Target, a VHS domain-containing protein from Rodentolepis nana (possibly a single domain of it): MEICDALGETDEGPRDAIRAIRKRLTSSAGKDHISIWYTLILIEACLKNCGRRFQAQVANRDFLHDLIKVLLPKHNPPIQLQTKILYMIKVRFPIFF

Starting design, a 91-residue minibinder: MSKREFAKIYASALDGDDDDDEDFDTWIYHLLYTIRLIRRFNPGSENASLFDEFEEAVDEFLNSSDPEEKVKLLEKIDSLADKILSAIEKQ

The two are predicted to dock like this:
């Protein structure tokens, strides 16, 4: 995958991508559910297809906290985000811890 | 990842002296808190027993000191999370 190849060529690529992803999650929570949905799809694609450097940057405690904060009651997340985030935490993250 | 592979990874991390077990506890707590948040948005009584069973299994897991019991509880927790996910997706 071309995106993963570009990220794997530099050490700064994964960090920049993670920073952008976290910023989008925190700024869009409760405001732009569509943006969050596509961000989750991007995260999942990167977990599946990018090497361990990206996986280590995503599968950490702070990142999981940002995901769970999308589900805070004040954000009133639609059921699609609820099921997607539960699925990702249950299925995608255990293999990286 | 299969349930058996996950259980083996967790069992190998349960030597009791390793700070890496915090990562598995972190995942269990994150799963628990996610389910609790989802429960607030899905108050239907038909799913209440699944949520109760899930929380009970996590409580038993956190209070157990027996690695073999903890592996079995992880398999139960994973199965209950699957059932909750399926039940919510049908709504």
């Amino acid at each position: 995958m071309e995106i993963c190849d570009a990220l794997g060529e530099t050490d700064e690529g994964p960090r920049d991508a993670i920073r952008a992803i976290r910023k989008r999650l925190t700024s869009s929570a409760g405001k732009d559910h569509i943006s969050i949905w596509y961000t989750l799809i991007l995260i999942e694609a990167c977990l599946k297809n990018c090497g361990r450097r990206f996986q280590a940057q995503v599968a950490n405690r702070d990142f999981l906290h940002d995901l769970i904060k999308v589900l805070l009651p004040k954000h009133n997340p639609p059921i699609q985000l609820q099921t997607k985030i539960l699925y990702m935490i249950k299925v995608r993250f255990p293999i990286f811890f | 990842m299969s349930k058996r592979e996950f259980a083996k990874i967790y069992a190998s991390a349960l030597d009791g002296d390793d700070d890496d077990d915090e990562d598995f506890d972190t995942w269990i707590y994150h799963l628990l808190y996610t389910i609790r948040l989802i429960r607030r948005f899905n108050p239907g009584s038909e799913n209440a027993s699944l949520f109760d069973e899930f929380e009970e299994a996590v409580d038993e897991f956190l209070n157990s000191s027996d690695p073999e019991e903890k592996v079995k509880l992880l398999e139960k927790i994973d199965s209950l999370a699957d059932k909750i996910l399926s039940a919510i997706e049908k709504q």

The site was largely helical and hydrophobic. It included target L64, H65, I68 and L71, a loop carrying P73 and P77, a helical stretch from I79 to K90, and I95 and F96 near the chain's end. The binder met it mainly through helices 2 and 4. Below, target residues are marked as such, and all others belong to the binder.

Every structure, and every gain, loss or tie described here, was computed rather than measured. Each mutant was built on the current lead, initially the starting design, and compared with it.

## Mutant 1: E22Q/W27E/I35Y

All three substitutions fell in helix 2. E22 grazed target R61, and I35 lay against target L86. W27 hydrogen-bonded to the backbone of target I89 and rested on target K90 and P94. The modelled interaction became far weaker, with no reliable pose. Glutamate lacks tryptophan's broad ring and its hydrogen-bond donor, making W27E a plausible cause, though tyrosine may also have crowded position 35.

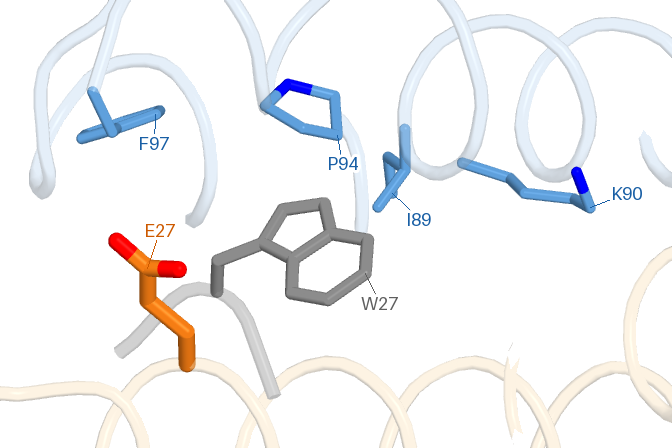
W27E laid onto the earlier pose near target I89, K90, P94 and F97, with the old side chain gray, the new one orange and target residues blue. Each close-up shows one of several predicted models, with close polar atoms joined by dashes; the text counts only contacts that most of the models share.

## Mutant 2: L37W/I38V/L85Y

In helix 2, L37 contacted target L71 and P73, and I38 met target Q82 and L86. L85, in helix 4, sat against target T83, L86 and Y87. These substitutions greatly weakened the modelled interaction, and the binder could not be placed with confidence. Two bulky rings and a shortened side chain probably spoiled a close hydrophobic fit.

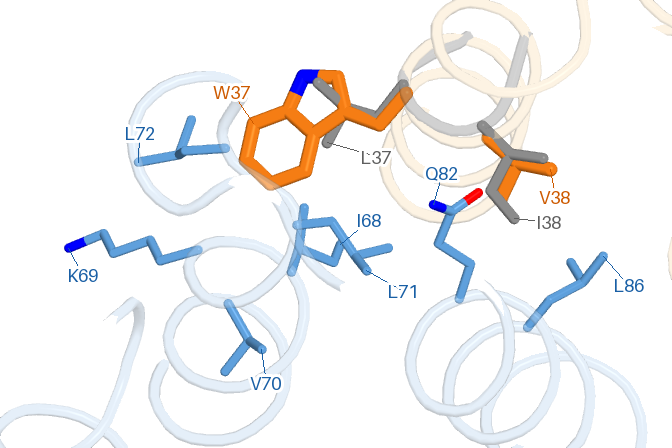
L37W/I38V superimposed on the earlier pose, near target I68, L71, L72, Q82 and L86.

## Mutant 3: F6L/L31I/E89D

F6 in helix 1 touched target P94, L31 in helix 2 touched target I89 and K90, and E89 in helix 4 touched target T83. The result was a much weaker modelled interaction and no dependable pose. Each substitution was chemically conservative, so lost reach or altered shape may have mattered, but the contacts did not single out a cause.

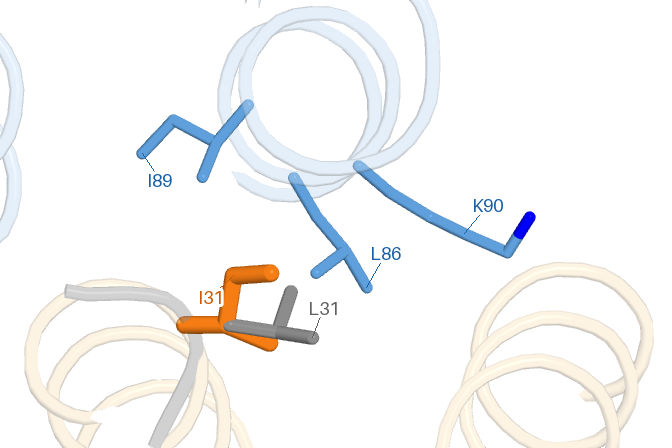
L31I overlaid on the earlier pose beside target L86, I89 and K90.

## Mutant 4: D82H

D82, in helix 4, lay against target K90 and formed a salt bridge with it. Histidine here was enough to make the modelled interaction far weaker, leaving the pose uncertain. A mostly neutral ring cannot replace a carboxylate opposite lysine, so the lost charge pairing was the likely reason.

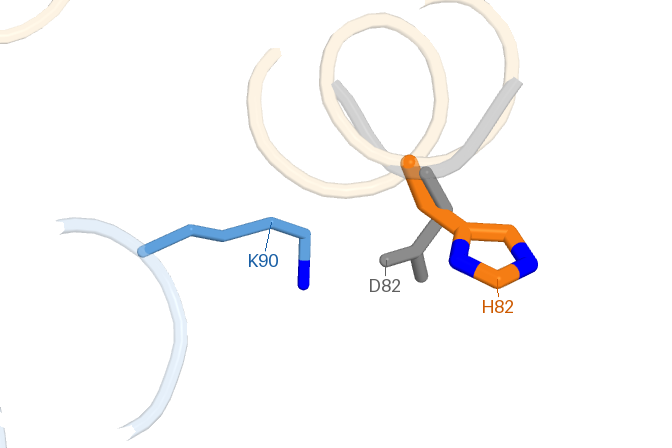
D82H laid onto the earlier pose next to target K90.

## Mutant 5: A81T

The small helix 4 residue A81 touched target K90. With threonine, the modelled interaction grew stronger, and this mutant became the current lead. T81 reached target L86 as well as K90, suggesting that the larger side chain filled spare room. The pose also shifted: F6 and W27 left target P94, and H30 stopped packing against target H65.

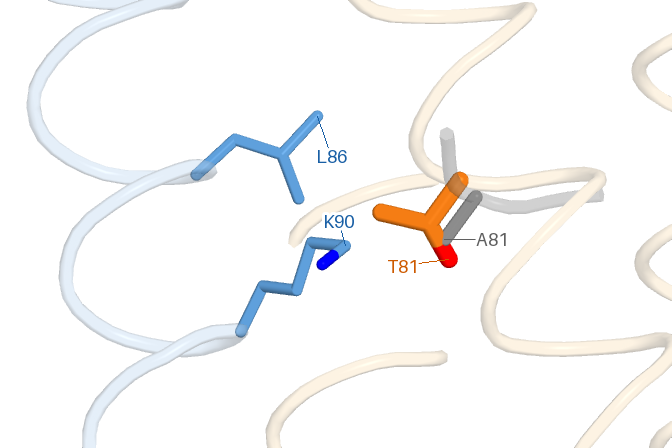
A81T with target L86 and K90.

## Mutant 6: F41K

At the end of helix 2, F41 rested against target P73, P77 and Q82. Lysine weakened the modelled interaction sharply, and no credible pose emerged. This proline-rich patch offered no acidic partner among those residues, so partly burying a charge there was probably costly.

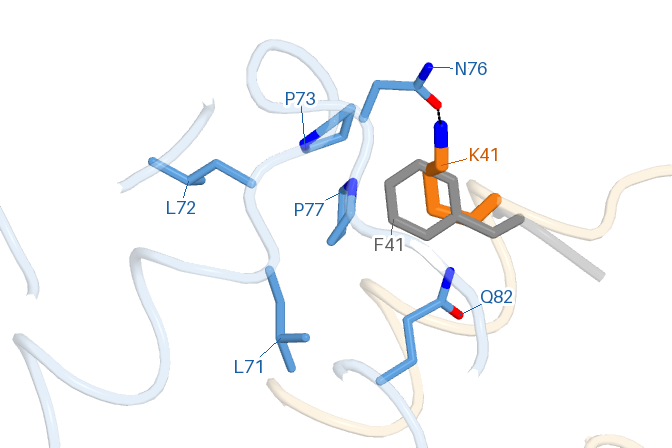
F41K on the earlier pose, near target L71, P73, N76, P77 and Q82.

## Mutant 7: E5Q/I28V/I88L

E5 in helix 1 and I28 in helix 2 had no consistent target contact, while I88 in helix 4 touched target T83. The modelled interaction strengthened, and all three substitutions were carried forward. L88 now met target I79 instead, and E89 lost its packing against target T83. Q5 and V28 stayed clear of the target. Leucine may have suited the hydrophobic target I79, although indirect effects from the other two could not be excluded.

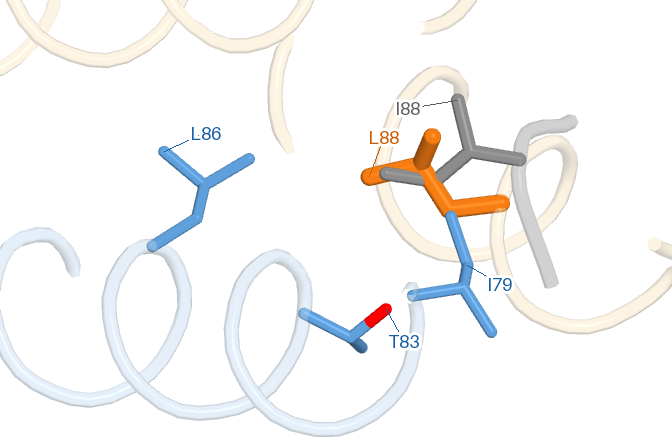
I88L with target I79, T83 and L86.

## Mutant 8: T34V/F41N

T34, midway along helix 2, touched target L86 and I89, while F41 covered target P73, N76, P77 and Q82. Together the substitutions gave a stronger modelled interaction, and the pair joined the current lead.

V34 lay between target I68 and L86. N41 hydrogen-bonded to the backbone of target L71 and still touched target P77 and Q82. Elsewhere, W27 gained target F97 and I38 lost target L71. Valine replaced a hydroxyl with a methyl in oily surroundings, and asparagine supplied a hydrogen bond without the charge that lysine had brought. Either or both could have produced the gain.

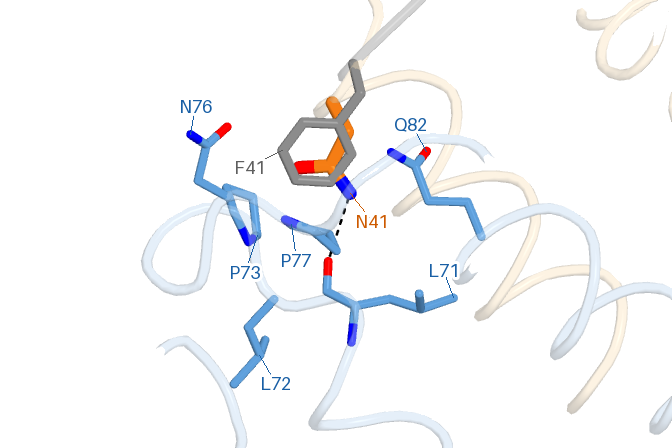
F41N among target L71, L72, P73, N76, P77 and Q82.

## Mutant 9: K8F/T26D

Neither K8 in helix 1 nor T26 in helix 2 made a lasting target contact in the current lead. The modelled interaction was essentially unchanged, so neither substitution was kept. D26 formed a salt bridge with target R61, F8 stayed off the target, and W27 lost target F97. A charge pair at the exposed rim may have been worth little, since water competes for both partners.

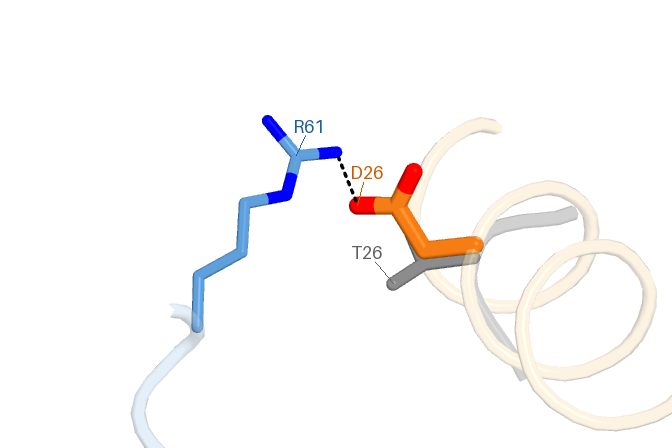
T26D with target R61.

## Mutant 10: K8F/D23K/L74F

D23, early in helix 2, touched target F97, whereas K8 and the helix 4 residue L74 lacked steady contacts. The modelled interaction held about level, and the current lead stood. K23 met target F96, while F8 and F74 did not engage. M1 and W27 gained target I95, but W27 lost target F97 and L31 lost target I89 and K90. These gains and losses may have cancelled.

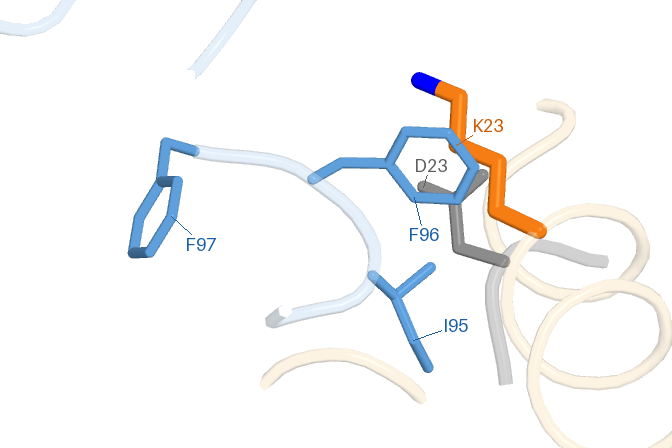
D23K near target I95, F96 and F97.

## Mutant 11: Y33F/E89L/Q91G

Y33 in helix 2 lay against target I68. Near the binder's end, E89 brushed target T83 and Q91 brushed target I79. The modelled interaction weakened, and the mutant was set aside. F33 kept target I68, both L88 and L89 packed against target T83, and G91 had no steady contact. The contacts did not explain the decline, but added hydrophobic packing at this edge was evidently no guarantee of improvement.

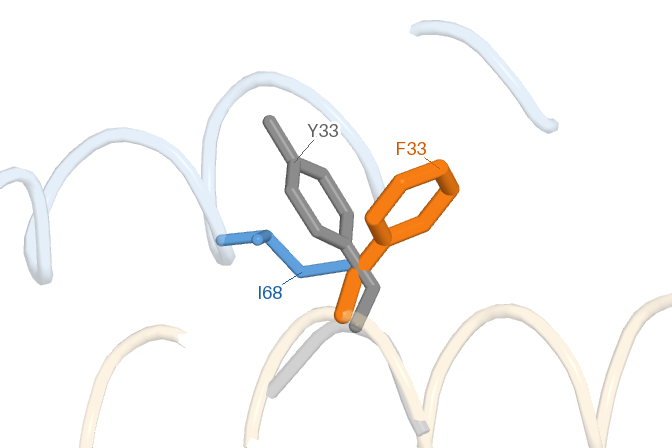
Y33F beside target I68.

## Mutant 12: N41D/D82A/L85F

N41 hydrogen-bonded to the backbone of target L71, D82 paired with target K90, and L85 contacted target T83, L86 and Y87. A far weaker modelled interaction followed, without a trustworthy pose. Aspartate cannot donate asparagine's hydrogen bond, alanine cannot form a salt bridge, and phenylalanine needs more room than leucine. Any of these could have contributed, and the loss of D82 echoed mutant 4.

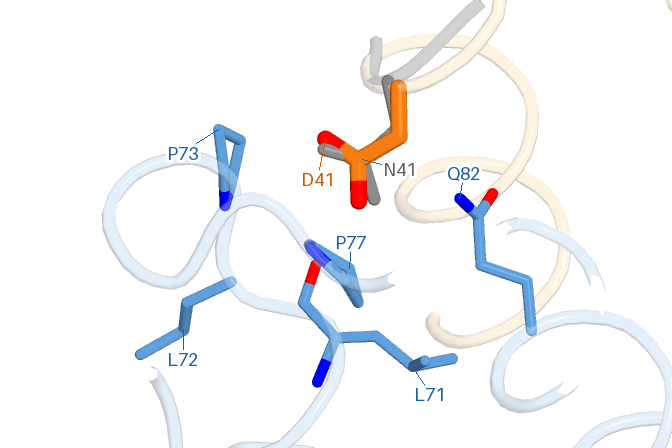
N41D superimposed on the earlier pose near target L71, P73, P77 and Q82.

## Mutant 13: I38F/L85R

I38 and L85 both touched target L86, with I38 also meeting target Q82 and L85 meeting target T83 and Y87. The modelled interaction fell off steeply, and no pose was convincing. A rigid ring and a long, charged side chain probably fitted poorly where branched aliphatic residues had sat, though their effects were not separated.

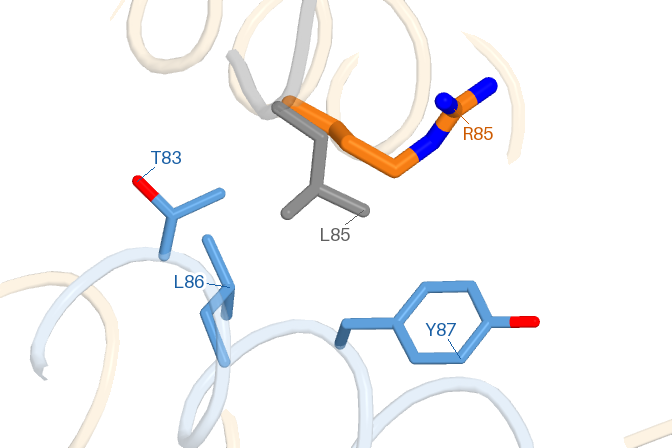
L85R overlaid on the earlier pose against target T83, L86 and Y87.

## Mutant 14: I35M/N41K/L85M

I35 touched target L86, N41 bonded to the backbone of target L71, and L85 rested on target T83, L86 and Y87. This combination left the modelled interaction much weaker and the binder's placement unresolved. Lysine at position 41 had already been damaging alone, so it was the leading suspect, and the two methionines could not be judged individually.

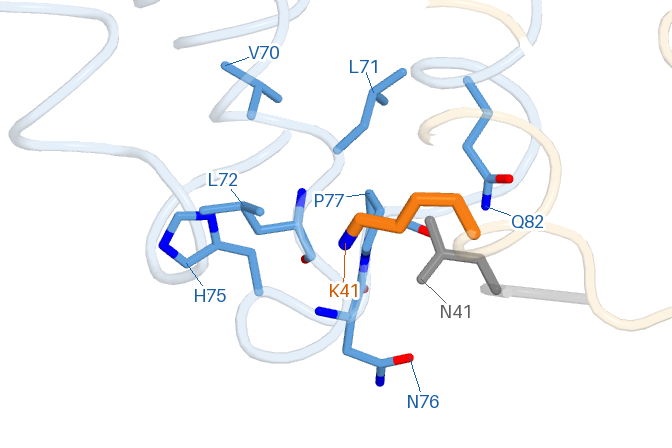
N41K laid onto the earlier pose near target L71, L72, H75, N76, P77 and Q82.

## Mutant 15: T26D

T26, without a steady target contact, was now replaced on its own. The modelled interaction stayed about the same, and the substitution was not adopted. D26 made no consistent contact either. The salt bridge to target R61 seen in mutant 9 did not recur, suggesting that it was marginal.

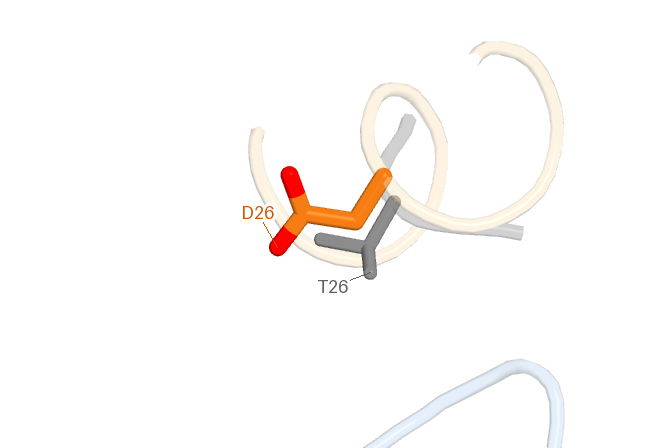
T26D, with no target residue close enough to be drawn.

## Mutant 16: K8F

K8, in helix 1, had no regular contact with the target. Phenylalanine alone made no appreciable difference to the modelled interaction, and the current lead remained. F8 also stayed off the target, which probably explained the tie. W27 lost target F97, so that contact appeared dispensable.

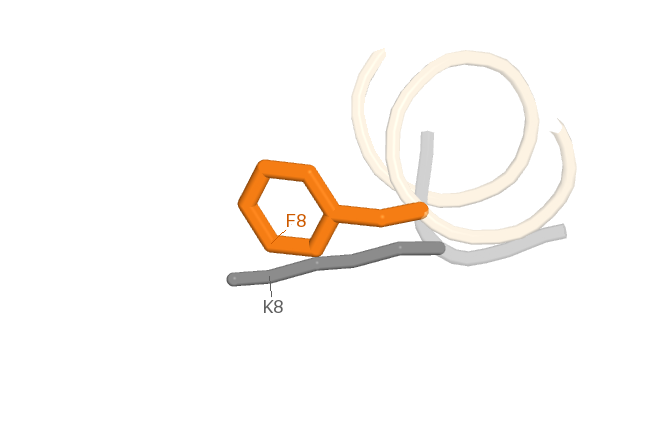
K8F, with no target residue near enough to be shown.

## Mutant 17: D23K/Y33M/V71L

D23 touched target F97, Y33 touched target I68, and V71 in helix 4 had no steady target contact. The modelled interaction became stronger, and all three substitutions were kept. K23 lay against target I95, M33 retained target I68, and L37 newly reached target I68 too. Binder L71 stayed off the interface. Flexible methionine may have let helix 2 settle more closely than an aromatic ring allowed. D23K had brought no net gain in mutant 10, but no substitution here was tested alone.

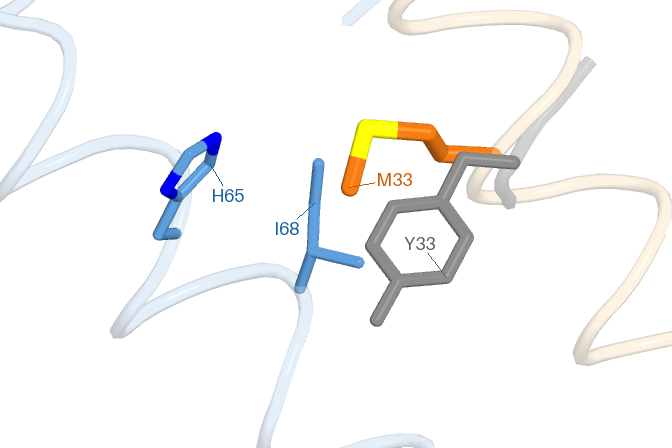
Y33M with target H65 and I68.

## The resulting design

Mutant 17 was the best overall, with a confidently placed interface and a far stronger modelled interaction than the starting design. It carried E5Q/D23K/I28V/Y33M/T34V/F41N/V71L/A81T/I88L.

Final sequence: MSKRQFAKIYASALDGDDDDDEKFDTWVYHLLMVIRLIRRNNPGSENASLFDEFEEAVDEFLNSSDPEEKLKLLEKIDSLTDKILSALEKQ

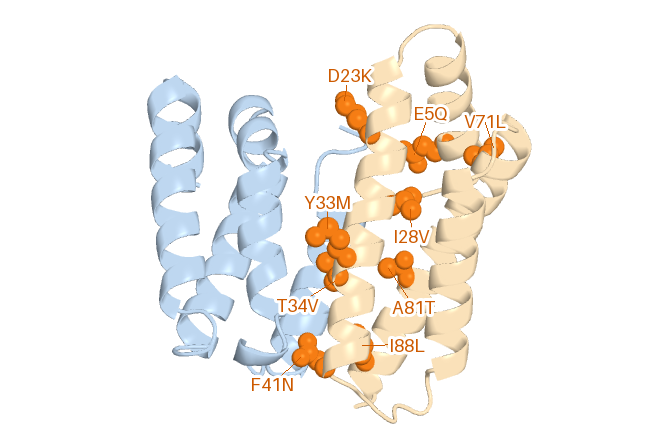
The whole final complex, with the target pale blue, the binder pale orange and side chains that differ from the start as orange spheres.

## What this target wanted

The predictions favored a closely fitted hydrophobic face on helix 2. M33, V34 and L37 gathered around target I68, while V34, I35 and I38 covered target L86, joined from helix 4 by T81 and L85. W27 and L31 met target I89 and K90, with the tryptophan also bonding to the backbone. Threonine was favored over alanine at position 81, the only gain traced to a single substitution.

Among polar contacts, the predictions favored an acid at position 82, which joined D78 in pairing with target K90. Position 41 suited an uncharged residue, with asparagine bonding to the backbone of target L71 in the best design.

The clearest things to avoid were losing the acid at 82 and placing lysine at 41. Every mutant that altered W27, L31, I35, L37, I38 or L85 also had a far weaker modelled interaction, although always with other substitutions present. Phenylalanine at 8 and aspartate at 26, both outside the central contact patch, offered no predicted benefit.